# Nanobody swaps against a DUF4258 domain-containing protein

The target was a DUF4258 domain-containing protein from a Syntrophomonadaceae bacterium.

Target sequence: MDIVVSQHAIKRYRKRTFSFDQSDQEVEALLANVVQKGQILSRRPGDVWELKYRDSYVVVDIDIDSDKVTVITFLGDQVYRRWAKKKEIMPRYVPRKVAR

Starting nanobody, numbered sequentially rather than by an antibody scheme: EVQLVESGGGLVQPGGSLRLSCTTSTSVSKFDRTGWYRQAPGKQRELVASIYSSGSTNYADSMKGRFTISRDNARNTVFLEMNNLTTEDTAVYYCNAAVRLYSDIEADYWGQGTQVTVSS

Backbone model:
């Protein structure tokens, strides 16, 4: 399958890891690696899939007919994801320690 | 959106036959593997039969030539022909399809299931 990384996923990667010194191409390669070496965690509504590789979590769209996998977004690392699950009882801002 | 829809389940007497169908919303030839699983009450889901994109088939040992899996790519359909049915074949039968993303990574798609009941 061909792997495509969206600009949205690149933006989310930078925001959620605070990694602003990497090129688009470097971030694309890091996110594509989740598809190449990761594992499927779950299927989400809307025919999208959650994947993980090490501490990187992404959502992908699988287009079987066009033989294409698109990385739609970057969910964050394990620390960020645990914080986001708890934020229903917290203020709207992200804690400093989720920053790299 | 990929959907798998089973049909052909129902009530049948012991020794009888049924043919299950699974229609895919996308081209069935695009899957690396399609097949059938079943789950009887109180038991774990188990493999019944698989057909690979190559045309190779795999059957669980307990089916012993009673069941035949086939694929019709033009109709986007996978079939399970079940012969000489017994009460032990009573279960919900699920269609499954898998696509390989990379090397050892597969995305599995499941149908909602069709009930097969073998009873006098």
């Amino acid at each position: 399958m061909d792997i495509v990384v969206s600009q949205h996923a690149i933006k989310r990667y930078r925001k959620r890891t605070f990694s602003f010194d990497q090129s688009d191409q470097e971030v694309e390669a890091l996110l594509a690696n989740v598809v190449q070496k990761g594992q499927i965690l779950s299927r989400r509504p809307g025919d999208v899939w959650e994947l993980k590789y090490r501490d990187s979590y992404v959502v992908v769209d699988i287009d079987i007919d066009s033989d294409k996998v698109t990385v739609i977004t970057f969910l964050g690392d394990q620390v960020y994801r645990r914080w986001a699950k708890k934020k229903e009882i917290m203020p709207r801002y992200v804690p400093r320690k989720v920053a790299r | 959106e990929v959907q798998l829809v089973e049909s052909g389940g129902g009530l049948v007497q012991p020794g009888g036959s049924l043919r299950l169908s699974c229609t895919t919303s996308t081209s069935v030839s695009k899957f690396d593997r399609t097949g059938w699983y079943r789950q009887a009450p109180g038991k774990q889901r188990e493999l019944v039969a698989s057909i690979y994109s190559s045309g190779s088939t795999n059957y669980a040992d307990s089916m012993k030539g009673r069941f035949t899996i086939s694929r019709d790519n033009a109709r986007n359909t996978v079939f399970l022909e079940m012969n000489n049915l017994t009460t032990e074949d009573t279960a919900v039968y699920y269609c499954n399809a898998a696509v390989r993303l990379y090397s050892d990574i597969e995305a599995d798609y499941w149908g909602q299931g069709t009930q097969v009941t073998v009873s006098s």

All structures and binding effects here were computational predictions, not measurements.

## I105→F

The first mutant changed I105 in the binder's CDR3, which lay against the target's K37, G38 and I40.

After I105→F, the modelled interface was less stable, so the starting design remained the running best. The phenylalanine kept I40 and reached L51 but left K37 and G38. Elsewhere, binder Y102 gained target I3 and V35, while binder V2 lost its backbone hydrogen bond to target R43. The larger ring may have shifted the binder's seating at a cost the new contacts did not repay.

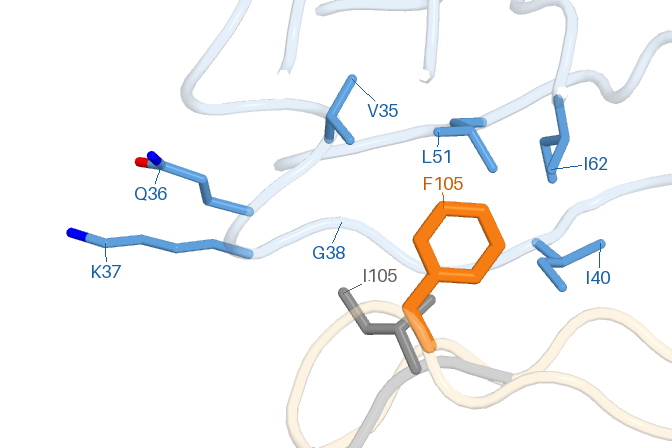
I105→F is shown near target K37, G38, I40 and L51, with the old side chain gray, the new one orange and target residues blue. These views use one predicted model apiece and draw its polar contacts as dashes; a bond that most other predictions lack is treated as absent in the text.

## T26→E/K30→S/F31→W/R100→S

In the binder's CDR1, T26 hydrogen-bonded to target D65, while K30 and F31 rested on target I64. Binder R100, in CDR3, only grazed target M1.

With these swaps, the binder was predicted to hold on far more loosely than the running best. No reliable bound arrangement emerged. A glutamate near D65 could have brought like charges together, but no single swap could be blamed.

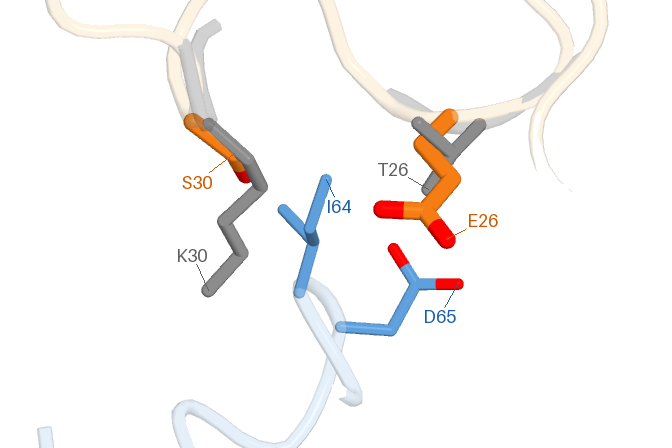
K30→S and T26→E are overlaid on the earlier design's pose beside target I64 and D65.

## I105→D

This mutant put aspartate in place of the binder isoleucine that touched target K37, G38 and I40.

As I read the prediction, I105→D was a large loss for binding. The model could not place the binder with confidence. A carboxylate is costly to strip of water, so it probably suited the surface around I40 poorly, even with K37 nearby.

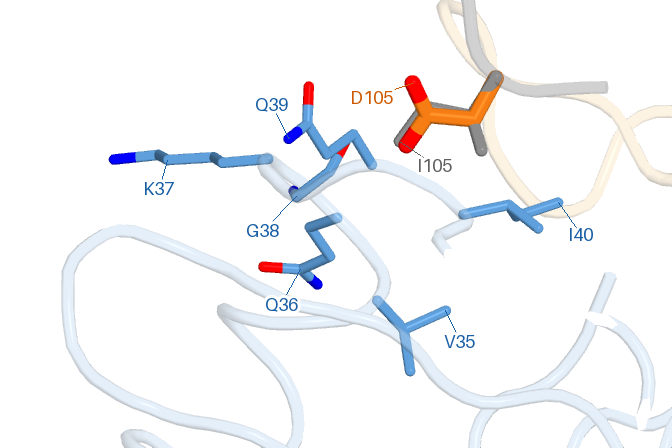
I105→D is overlaid on the earlier design's pose near target K37, G38 and I40.

## K30→Y/F31→I/I105→R/D108→N

Binder K30 and F31 both leaned on target I64. In CDR3, I105 met target K37, G38 and I40, and D108 brushed target W49.

Predicted affinity for this mutant went sharply down, and its position on the target was uncertain. Arginine at 105 again put a charge where a nonpolar side chain had been, although the accompanying swaps could equally have mattered.

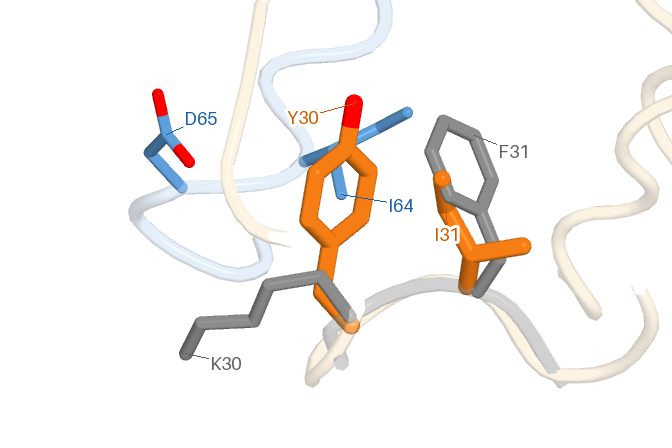
K30→Y and F31→I are overlaid on the earlier design's pose beside target I64 and D65.

## A107→E

The small methyl side chain of binder A107, in CDR3, sat against target W49.

The computed interface after A107→E was much less stable, with no trustworthy pose to inspect. Glutamate added both length and charge beside an aromatic ring, and either could have spoiled a close fit.

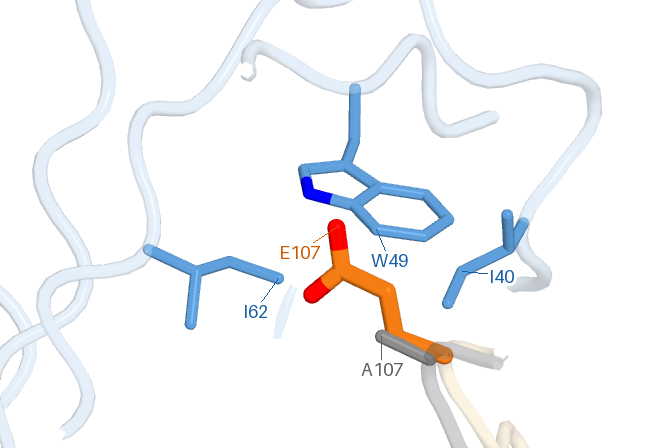
A107→E is overlaid on the earlier design's pose among target I40, W49 and I62.

## F31→L/L101→Q/A107→W/Y109→T

Binder F31 touched target I64. Along CDR3, L101 met target M1 and I62, A107 met W49, and Y109 lay across R43, W49 and I64.

This mutant was expected to grip the target far more weakly than the running best, and the model settled on no convincing complex. Crowding at 107, polarity at 101 and the missing ring at 109 were all plausible causes that could not be separated here.

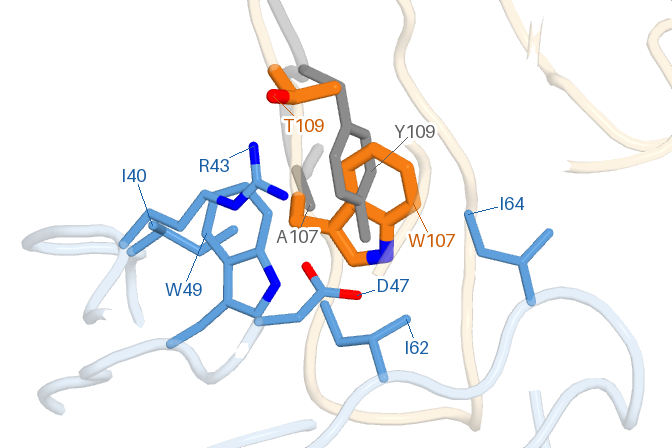
Y109→T and A107→W are overlaid on the earlier design's pose near target R43, W49, I62 and I64.

## Y109→L

Here binder Y109 changed alone, with leucine replacing the ring that spanned target R43, W49 and I64.

I took Y109→L as a predicted loss for binding. Its contacts could not be read reliably. Leucine preserved nonpolar character but lacked tyrosine's flat face and hydroxyl, which suggested that hydrophobicity alone was not enough here.

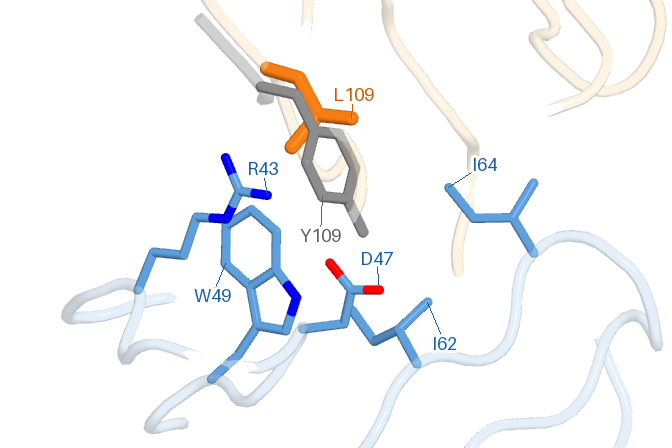
Y109→L is shown with target R43, D47, W49 and I64.

## V99→N

Binder V99, near the start of CDR3, nestled against target M1 and I64.

The affinity prediction for V99→N fell steeply, and no dependable pose was found. Asparagine is close to valine in size, but its amide needs hydrogen-bond partners that these greasy side chains were unlikely to supply.

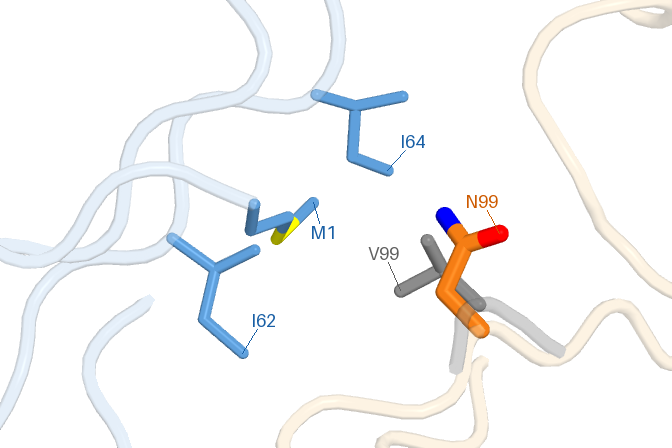
V99→N is overlaid on the earlier design's pose near target M1, I62 and I64.

## V99→D

The same binder valine, in contact with target M1 and I64, next became aspartate.

The modelled interface after V99→D was far less stable, and the binder's placement was again unresolved. Like asparagine, aspartate probably failed to replace valine's compact nonpolar surface, with the added cost of shielding a charge from water.

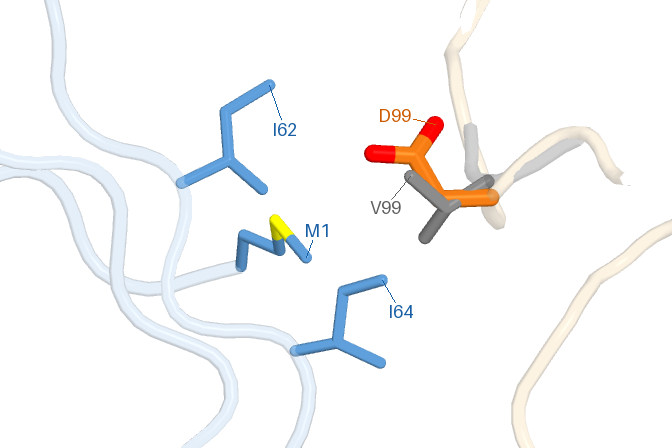
V99→D is overlaid on the earlier design's pose near target M1, I62 and I64.

## D108→L

Binder D108 lay between A107 and Y109 but made only glancing contact with target W49.

After D108→L, the binder was predicted to hold on about as tightly as the running best, and the swap was not kept. The leucine merely skimmed target R43 and W49. Binder Y102 picked up a hydrogen bond to the target's M1 backbone and contact with I3, without a net benefit. Position 108 seemed too peripheral for extra nonpolar surface to help.

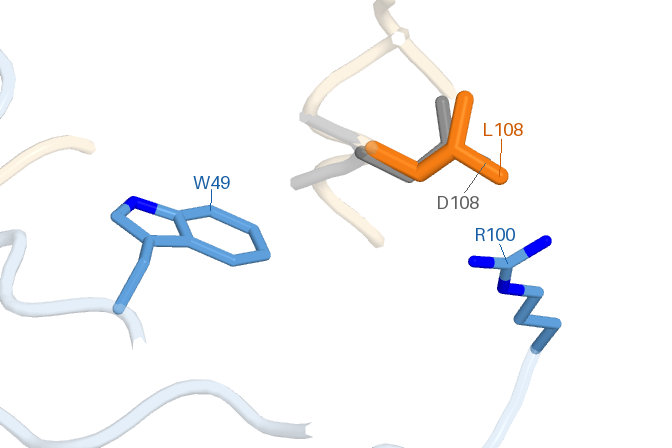
D108→L is shown with the target's W49 and R100.

## E106→R

This swap reversed the charge at binder position 106 in CDR3, where glutamate had scarcely reached target I40.

To my eye, E106→R was a predicted gain for binding, and it became the running best. The arginine also hardly touched I40. Binder L101, however, gained a backbone-to-backbone hydrogen bond with target M1, while I105 let go of target K37 and G38. Direct contacts at 106 did not explain the gain, which may have come from a change in loop shape or overall charge.

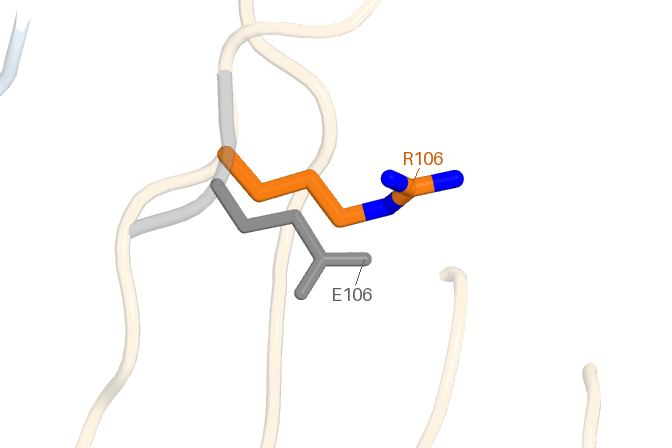
E106→R is shown, with no target residue close enough to be drawn.

## I105→V

In the running best, which now carried E106→R, binder I105 rested on target I40.

Computed affinity went up with I105→V, and this swap was carried forward too. The valine touched target K37 instead of I40. Given the results with phenylalanine and aspartate, a small nonpolar side chain seemed to let the loop settle best, though the exchange of contacts alone did not account for the gain.

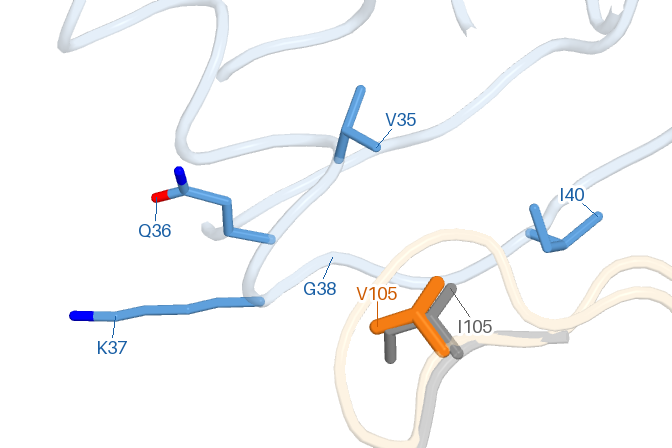
I105→V is shown near target K37, G38 and I40.

## Y109→Q

Binder Y109 still covered target R43, W49 and I64 when it was replaced with glutamine.

The predicted interface after Y109→Q was much less stable, and no credible bound structure came out. Glutamine could form hydrogen bonds but offered no aromatic ring. Together with leucine, it suggested that neither polarity nor greasiness could stand in for tyrosine's shape.

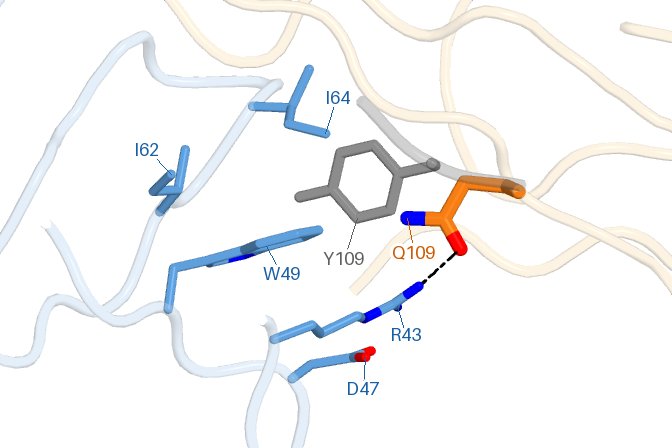
Y109→Q is shown with target R43, D47, W49 and I64.

## V99→M

This mutant placed methionine at binder position 99, where valine contacted target M1 and I64.

With V99→M, the binder was modelled as holding on far more loosely than the running best, and it could not be confidently positioned. Methionine is nonpolar, so polarity could not explain every loss at this site. The position apparently needed valine's short, branched shape as well.

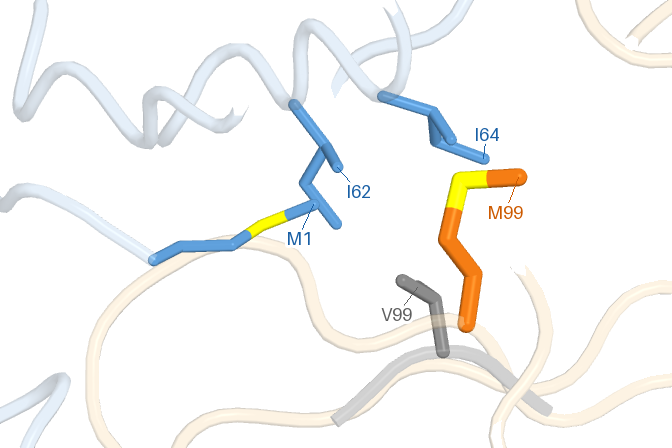
V99→M is overlaid on the earlier design's pose near target M1, I62 and I64.

## Y109→F

This swap removed only the hydroxyl from binder Y109, whose side chain met target R43, W49 and I64.

My reading was that Y109→F was a predicted loss for binding. The phenylalanine touched the same residues, so the contacts did not explain the drop. The ring appeared sufficient to preserve the pose, while the hydroxyl may have contributed through water or a weak polar interaction.

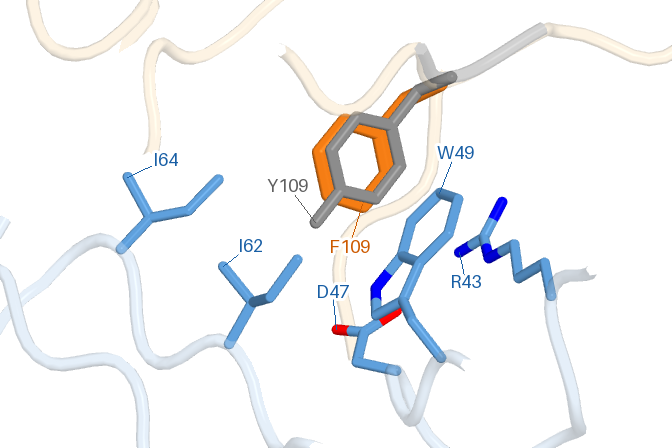
Y109→F is shown with target R43, D47, W49 and I64.

## T26→R/Y52→S/L101→I/Y102→Q

In the running best, binder T26 hydrogen-bonded to target D65, and Y52 in CDR2 had no lasting target contact. Binder L101 made its backbone hydrogen bond with target M1 and touched V35, I62 and V69, while Y102 lay on target I3 and Q36.

Predicted affinity rose, and the whole set was kept. Binder R26 formed a salt bridge with target D65 and leaned on I64, while S52 stayed clear of the target. Binder I101 retained the backbone bond and touched target M1, I62 and V69. Binder Q102 hydrogen-bonded to the M1 backbone and contacted I3, V35 and Q36.

Elsewhere, binder V2 gained target I64 and V105 moved from K37 to I40, while binder E1 left target D47 and K30 left I64. The charge pairing and the added hydrogen bond were plausible contributors, but none of these swaps was tested alone.

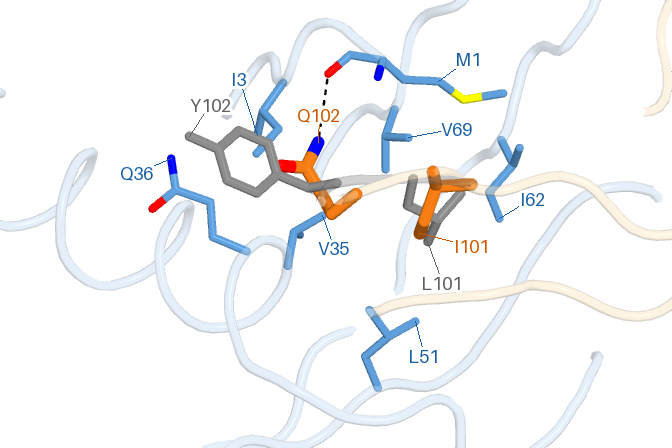
L101→I and Y102→Q are shown among target M1, I3, V35, Q36, I62 and V69.

## The overall best design

The best design carried T26→R/Y52→S/L101→I/Y102→Q/I105→V/E106→R. It was predicted to bind far better than the starting nanobody, with a confidently modelled interface.

Final sequence: EVQLVESGGGLVQPGGSLRLSCTTSRSVSKFDRTGWYRQAPGKQRELVASISSSGSTNYADSMKGRFTISRDNARNTVFLEMNNLTTEDTAVYYCNAAVRIQSDVRADYWGQGTQVTVSS

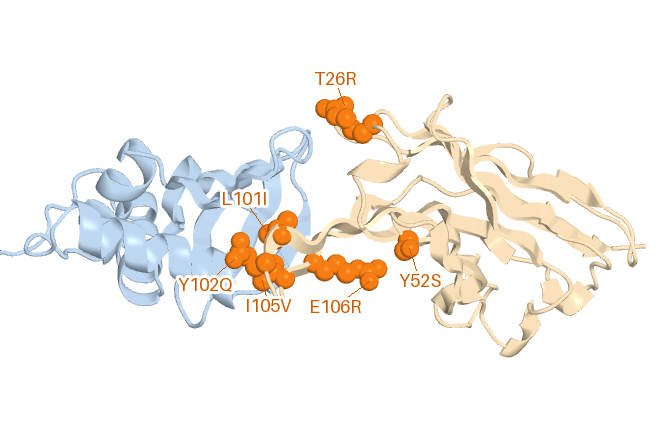
The whole final complex is shown with the target pale blue, the binder pale orange and side chains that differ from the start as orange spheres.

## What this target wanted from a binder

The predictions favored a closely fitted, largely nonpolar CDR3. The clearest preferences were for binder valine at 99 against target M1 and I64, tyrosine at 109 against R43 and W49, and a small nonpolar residue at 105 near I40. Alanine at 107 suited target W49, although only glutamate was tried there alone. Binder I101 covered target M1, I62 and V69, and F31 and V2 rested on I64.

The favored design also had polar anchors: binder V2's backbone bonded to target R43 and D47, I101 and Q102 bonded to the M1 backbone, and R26 paired with D65. The support for R26, I101 and Q102 came only as a group. Arginine was favored over glutamate at binder position 106 despite little direct contact, and leucine at 108 made no clear difference.

The predictions argued against acidic side chains at binder positions 99, 105 and 107, polar or longer ones at 99, a bulky ring at 105, and every tested replacement for Y109.